# Antibody Fv design against an Anaerovibrio lipolyticus histidine kinase

The target was a histidine kinase from Anaerovibrio lipolyticus, possibly a single domain of it.

Target sequence: MGLFENFKEFLDNNNYNYEVGPSDEDYNRIILTDEIRNVGRIAIYCRLDVEEKYILVDIYNIAKITSPLKRDELLRLINTLNGSTIFGKYIVTEDGDVILRYSMIDPDRLNYDHFMALLGALLTGLKEDHISKFMKLQWA

Starting Fv, with heavy and light chains each numbered sequentially: VH: EVQLVESGGGLVQPGGSLRLSCAASGFDFSYGSMHWVRQAPGKGLEWVASISLRSGKTYYADSVKGRFTISADTSKNTAYLQMNSLRAEDTAVYYCARRSGYDSPVLAIAYWGQGTLVTVSS VL: DIQMTQSPSSLSASVGDRVTITCRASQSDYDDFAWYQQKPGKAPKLLIYSASTLQSGVPSRFSGSRSGTDFTLTISSLQPEDFATYYCQQYNSYSITFGEGTKVEIK

Here is the predicted structure of the unmutated complex.
Amino acid sequence: MGLFENFKEFLDNNNYNYEVGPSDEDYNRIILTDEIRNVGRIAIYCRLDVEEKYILVDIYNIAKITSPLKRDELLRLINTLNGSTIFGKYIVTEDGDVILRYSMIDPDRLNYDHFMALLGALLTGLKEDHISKFMKLQWA
Amino acid sequence: EVQLVESGGGLVQPGGSLRLSCAASGFDFSYGSMHWVRQAPGKGLEWVASISLRSGKTYYADSVKGRFTISADTSKNTAYLQMNSLRAEDTAVYYCARRSGYDSPVLAIAYWGQGTLVTVSS
Amino acid sequence: DIQMTQSPSSLSASVGDRVTITCRASQSDYDDFAWYQQKPGKAPKLLIYSASTLQSGVPSRFSGSRSGTDFTLTISSLQPEDFATYYCQQYNSYSITFGEGTKVEIK
Repeated sequence: MGLFENFKEFLDNNNYNYEVGPSDEDYNRIILTDEIRNVGRIAIYCRLDVEEKYILVDIYNIAKITSPLKRDELLRLINTLNGSTIFGKYIVTEDGDVILRYSMIDPDRLNYDHFMALLGALLTGLKEDHISKFMKLQWA
Repeated sequence: EVQLVESGGGLVQPGGSLRLSCAASGFDFSYGSMHWVRQAPGKGLEWVASISLRSGKTYYADSVKGRFTISADTSKNTAYLQMNSLRAEDTAVYYCARRSGYDSPVLAIAYWGQGTLVTVSS
Repeated sequence: DIQMTQSPSSLSASVGDRVTITCRASQSDYDDFAWYQQKPGKAPKLLIYSASTLQSGVPSRFSGSRSGTDFTLTISSLQPEDFATYYCQQYNSYSITFGEGTKVEIK
């Protein structure tokens, strides 16, 4: 049983709600959702390497900031948050989407409970502190 | 600025061959994927082929499988579509295309070339 | 097999009209769905990705929504530059599927 099937089995056995997304050339996809007060629904994309070497997790729909006038301030905010966190790092995509990303190598030795605990910790930090900073910049 | 520029279209007889090129610039050609999408005159968009730039894996629409080959040369930032055994129904404008934000989890196609016309006619 | 039904195939409308275009997927439980605008002689242009997110530079009169397997593009007040053909798109297990298109014409 491969990484994709093992990851789904873990989620099923622990009663997580998820959707199976479309596979692309490099990844199978599992999508979880969560809610952030005053932001709405966010998506958690779990990209599972088809060669089974990596899991890449993106917490998506955090913010979208496209104004050139805000770009320097956005990059400084991201660097500040990344420098103050142990896990997960914020990036901004070409399209101005703010993503919180973490990854795991060597999935054969993956501790799924630790993987999900890390996700929970990142979501808590996002919800309780970081989101207000992104929203302030987005709406300013 | 991301740019995709197709070339190599032209008039060809049924059963003939043609090679299309897509010169790419403004992004890292070592990640993501490249796509070919065609549009017959007066018709809609039809996906043709895809290639992973990382792995070299290829995928084809059933209508072209066995006849067309997509490839890429990362040292030249160029994707190719080799079209063999051409038929009248392959007549179309051929676009090369790339998904939005190659480091993003979403699958939308944000970047399109201007297209190159392939006419298969006797 | 995944099928997409886009409707209508064409419509006539006046400047200022509200226009709604629908794509129905035979199966879809995910948000990775896009809308494109194409003007004659031009390449398609991405309008909306992830079912409802506007691409940078797209006017706010464009919006997208999802209800189950029905995906909707709405133009709230049609402008002269909006007369074009619109396509929906879904990514399905290594393949890409486009709707058949909707041509929006001047009434």

All structures and outcomes below are a structural model's predictions, plausible but never measured.

## 1. Light Q55K

Light Q55K, in CDR-L2, had a positive predicted effect and became the current lead. The glutamine had only grazed target D95, whereas the lysine lay against it and formed a salt bridge. Nearby, heavy S100 switched its hydrogen bond from target D95 to E94, and heavy Y111 settled against E94. Farther away, heavy S33 gained a hydrogen bond to target E25. A long, positively charged side chain probably suited the acidic E94–D95 loop better than a neutral amide did.

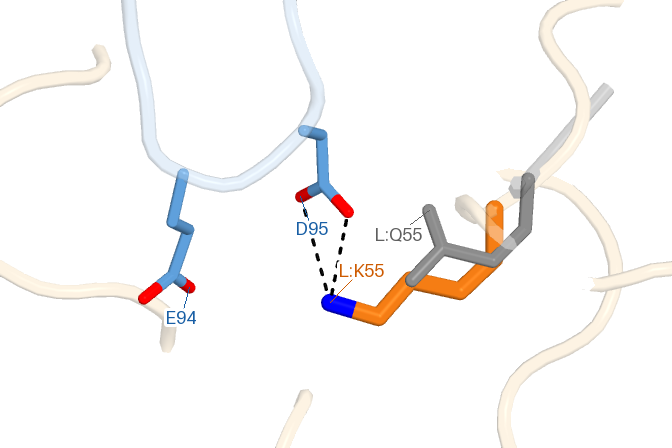
Light Q55K beside target E94 and D95, with the old side chain in gray, the new one in orange and target residues in blue. Dashes in these pictures mark polar contacts in a single prediction; a bond that most other predictions lack is treated as absent in the text.

## 2. Heavy S50V

With heavy S50V, in CDR-H2, the modelled interface was essentially unchanged, so the current lead stayed. Serine had rested against target E25, while valine made only marginal contact with it. Light S56 picked up a contact with target D95. The serine hydroxyl appeared dispensable, and a small nonpolar side chain was tolerated.

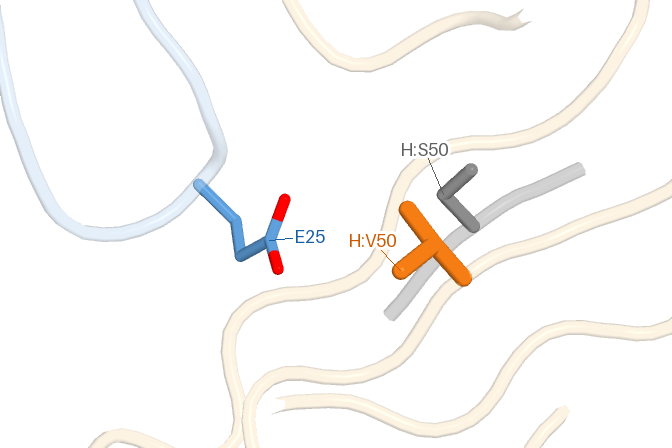
Heavy S50V, shown with target E25.

## 3. Heavy S52F

Heavy S52F, in CDR-H2, was computed to be strongly unfavorable and was dropped. Serine had touched target E25 and hydrogen-bonded to D26. Phenylalanine leaned on D24 and E25 but could not make that bond. Heavy S33 and S50 lost their hold on target E25, which met heavy K57 and Y59 instead. The bulky ring probably pushed this acidic loop out of the position that suited its other partners.

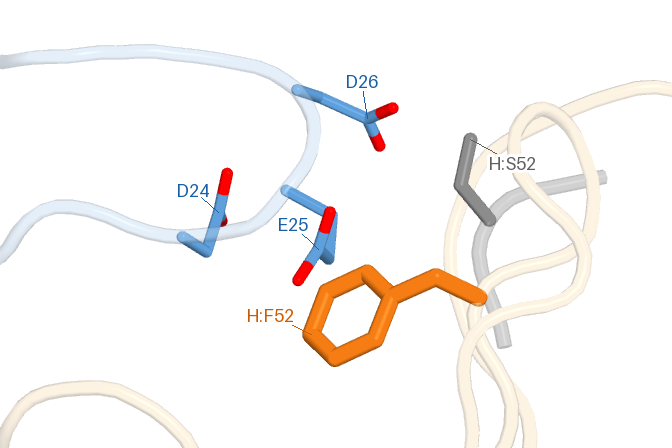
Heavy S52F, shown with target D24, E25 and D26.

## 4. Light F33L

The modelled interface improved with light F33L, in CDR-L1, and this design became the current lead. Neither side chain had a lasting contact with the target. Elsewhere, heavy R99 moved against target D24 and heavy L107 against P22, while heavy S52 lost contact with E25. The smaller residue may have let the neighboring loops settle differently, but the contacts do not establish a cause.

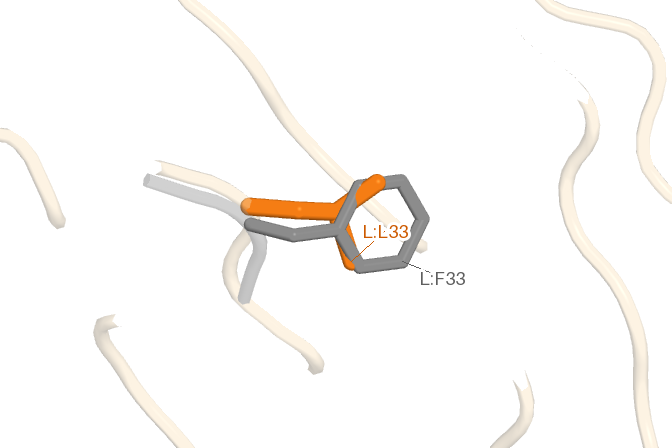
Light F33L, with no target residue near enough to be drawn.

## 5. Heavy S55T

Heavy S55T, in CDR-H2, had a neutral predicted effect and was not kept. Serine had brushed target D26 and E51, and threonine made fuller contact with E51. Heavy R99 also came close to the like-charged target R29. There seemed to be room for an extra methyl group, but little to gain from it.

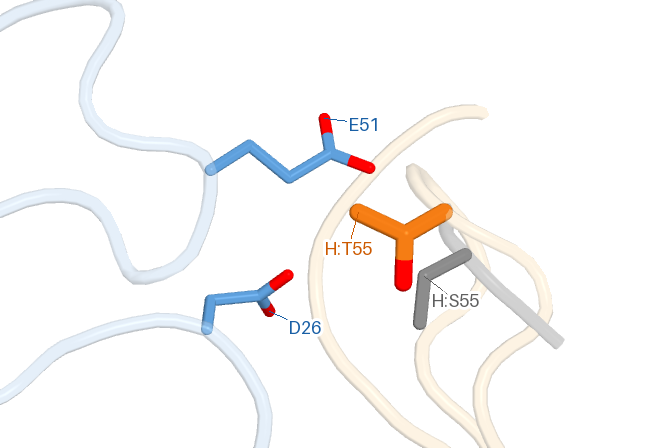
Heavy S55T, shown with target D26 and E51.

## 6. Heavy H35N

By the model, heavy H35N, in CDR-H1, made the antibody less likely to bind, and it was discarded. Both histidine and asparagine only skimmed target E25, but heavy S33 lost its hydrogen bond to that glutamate. The histidine may therefore have helped indirectly, by shaping the site that held E25.

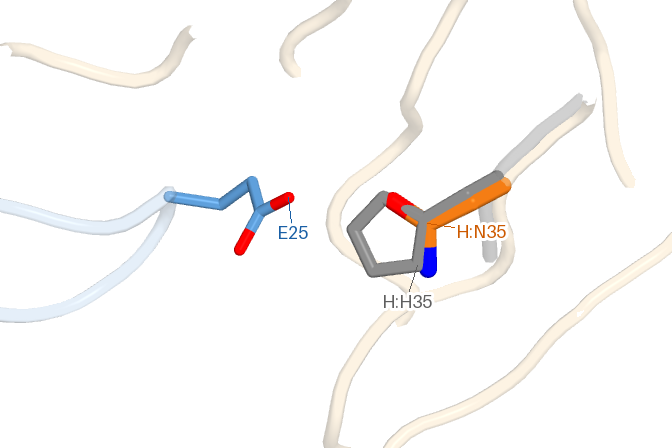
Heavy H35N, shown with target E25.

## 7. Light D29K

Light D29K, in CDR-L1, was computed to be neutral, leaving the current lead in place. Aspartate and lysine both sat at the fringe of target E19, and no salt bridge appeared. Reversing a charge near an acidic residue apparently achieved little when the side chains hardly met.

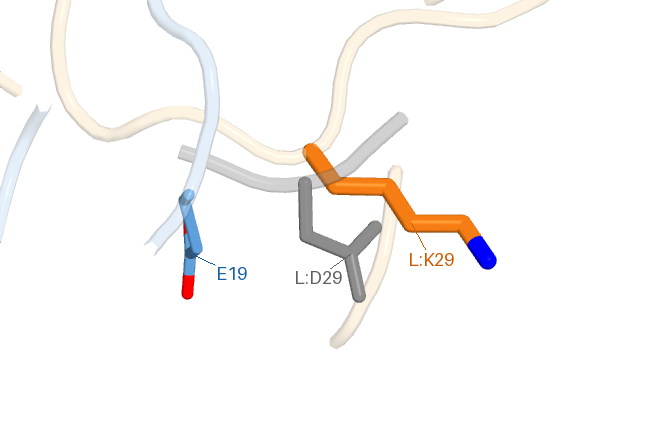
Light D29K, shown with target E19.

## 8. Heavy L107I

The modelled interface deteriorated with heavy L107I, in CDR-H3, so leucine was retained. Leucine had nestled against target P22, D24 and R29, while isoleucine kept P22 and R29 but lost D24. Heavy R99 gained a salt bridge to target D26, and heavy Y102 and V106 also made new contacts. However, light Y49 and T53 let go of target K64, and heavy Y111 no longer lay against E94. Branching closer to the backbone probably changed how CDR-H3 was seated, with effects well beyond the mutation.

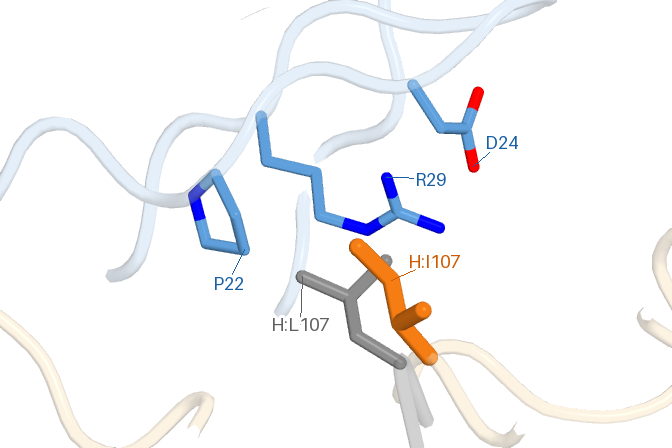
Heavy L107I, shown with target P22, D24 and R29.

## 9. Heavy R99T

Heavy R99T, in CDR-H3, had a strongly negative predicted effect and was rejected. Arginine had lain against target D24 and formed salt bridges with both D24 and E25. Threonine, short and uncharged, made no persistent contact, and heavy S33 and S50 also slipped away from target E25. New contacts, including a hydrogen bond from heavy S55 to target D26, did not compensate. The arginine's reach and charge probably anchored the acidic loop.

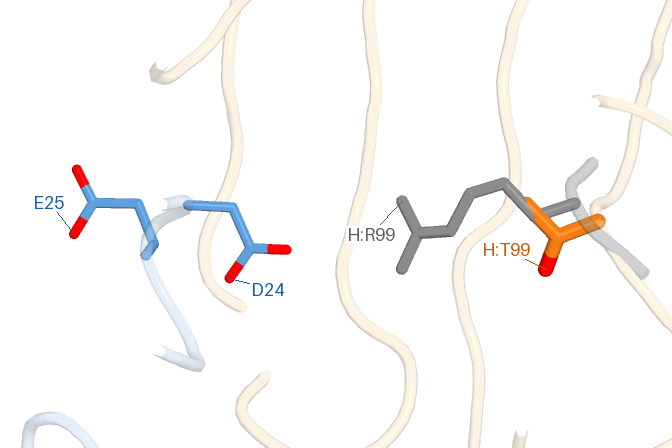
Heavy R99T, shown with target D24 and E25.

## 10. Light S56G

With light S56G, in CDR-L2, the antibody was about as likely to bind, by the model, and the current lead stood. Serine had made glancing contacts with target K64, T66 and D95, and glycine kept only the one with D95. This side chain seemed to contribute little.

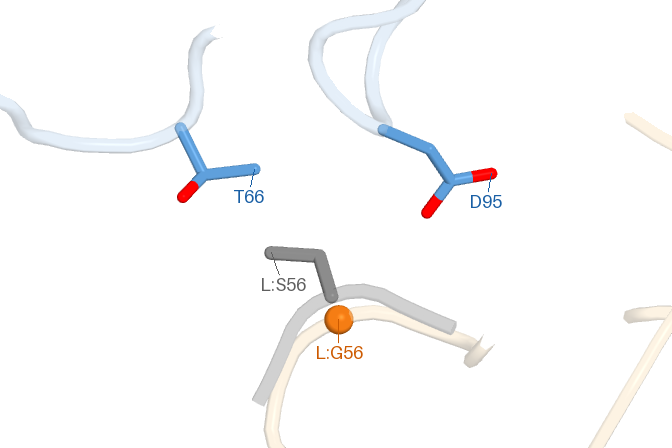
Light S56G, shown with target T66 and D95.

## 11. Heavy S52R

Heavy S52R, in CDR-H2, made the modelled interface deteriorate sharply and was not carried forward. Arginine replaced the serine's hydrogen bond to target D26 with close contact and a salt bridge. But heavy R54 lost its own salt bridges to target D26 and D49, heavy S50 lost contact with E25, and heavy R99 approached target R29. As with phenylalanine, a large side chain appeared to disrupt its neighbors, even though this one complemented the target's charge.

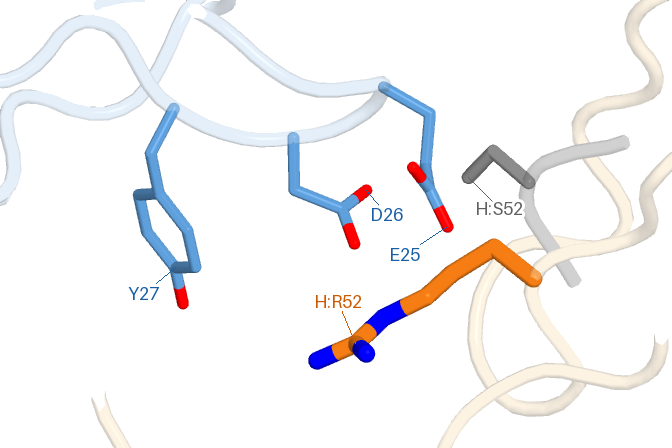
Heavy S52R, shown with target E25, D26 and Y27.

## 12. Light S56T

The predicted effect of light S56T, in CDR-L2, was negligible, and serine stayed. In place of the serine's faint contacts, threonine rested on target T66 and hydrogen-bonded to the backbone of D95. Together with the glycine result, this suggested a permissive position where small gains or losses of contact hardly mattered.

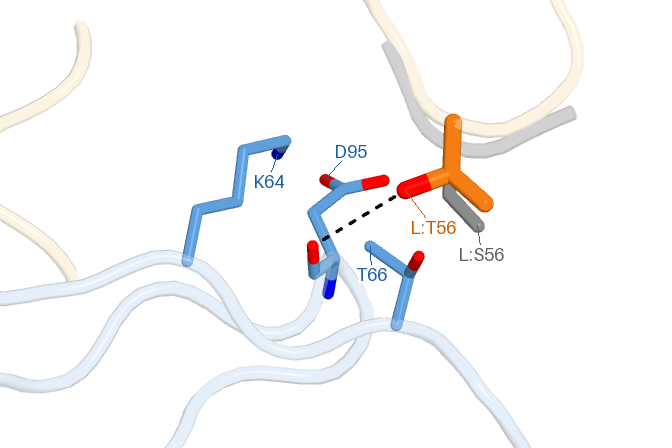
Light S56T, shown with target K64, T66 and D95.

## 13. Light T53S

Light T53S, in CDR-L2, was computed to be favorable and became the current lead. Threonine had pressed against target K64, whereas serine had no stable target contact. Meanwhile, heavy D103 gained a salt bridge to target R101. Removing the methyl group may have allowed a small shift that favored this pairing, though the link is uncertain.

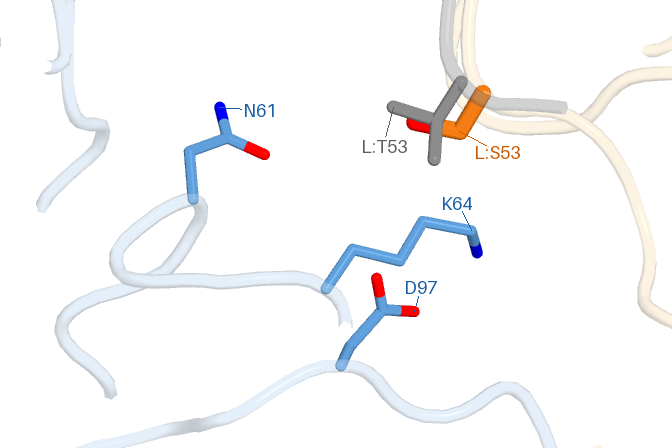
Light T53S, shown with target N61, K64 and D97.

## 14. Heavy Y111I

Heavy Y111I, in CDR-H3, left the modelled interface about as good as before and was not adopted. Tyrosine had lain against target E94 and hydrogen-bonded to it, while isoleucine made no regular target contact. Heavy R99 again drew near target R29. The loss may have been tolerated because heavy S100 and light K55 still engaged E94.

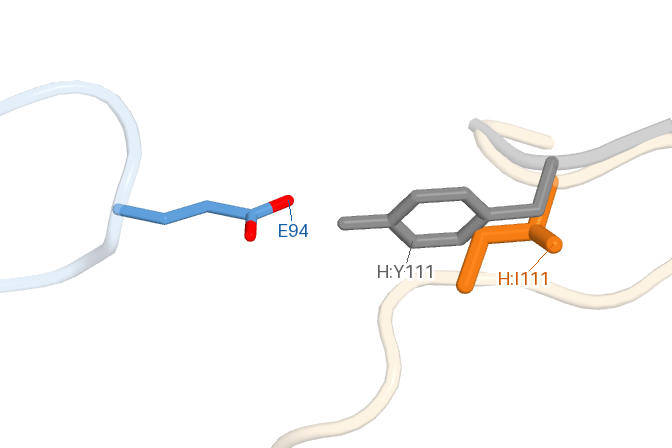
Heavy Y111I, shown with target E94.

## Final design

The best design came from design 13 and carried light Q55K, F33L and T53S. By the model, it was far more likely to bind than the starting antibody, and its interface was predicted with confidence.

Final sequence: VH: EVQLVESGGGLVQPGGSLRLSCAASGFDFSYGSMHWVRQAPGKGLEWVASISLRSGKTYYADSVKGRFTISADTSKNTAYLQMNSLRAEDTAVYYCARRSGYDSPVLAIAYWGQGTLVTVSS VL: DIQMTQSPSSLSASVGDRVTITCRASQSDYDDLAWYQQKPGKAPKLLIYSASSLKSGVPSRFSGSRSGTDFTLTISSLQPEDFATYYCQQYNSYSITFGEGTKVEIK

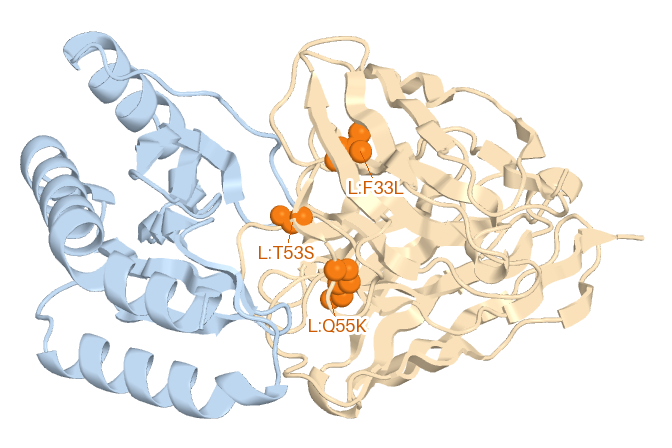
The whole final complex, with the target in pale blue, the antibody in pale orange and side chains that differ from the start as orange spheres.

## What the predictions favor

The predictions favored a close polar fit around the target's acidic D24–E25–D26 loop. This called for a long, positive side chain at heavy 99, a small hydrogen-bonding one at heavy 52, and histidine over asparagine at heavy 35. Heavy S33, heavy R54 and light Y91 supplied further polar contacts. At the target's other acidic loop, E94–D95, lysine was preferred to glutamine at light 55.

Leucine fitted better than isoleucine at heavy 107, against target P22, D24 and R29. Heavy P105 and V106 covered target Y60, and heavy D103 paired with target R47 and R101, although these binder positions were never varied. Smaller residues were favored at light 33 and 53, probably through indirect effects. Heavy 50, 55 and 111 and light 29 and 56 tolerated the mutations tried.

The modelled results argued most strongly against bulk at heavy 52, even with a complementary charge, and against losing the arginine at heavy 99.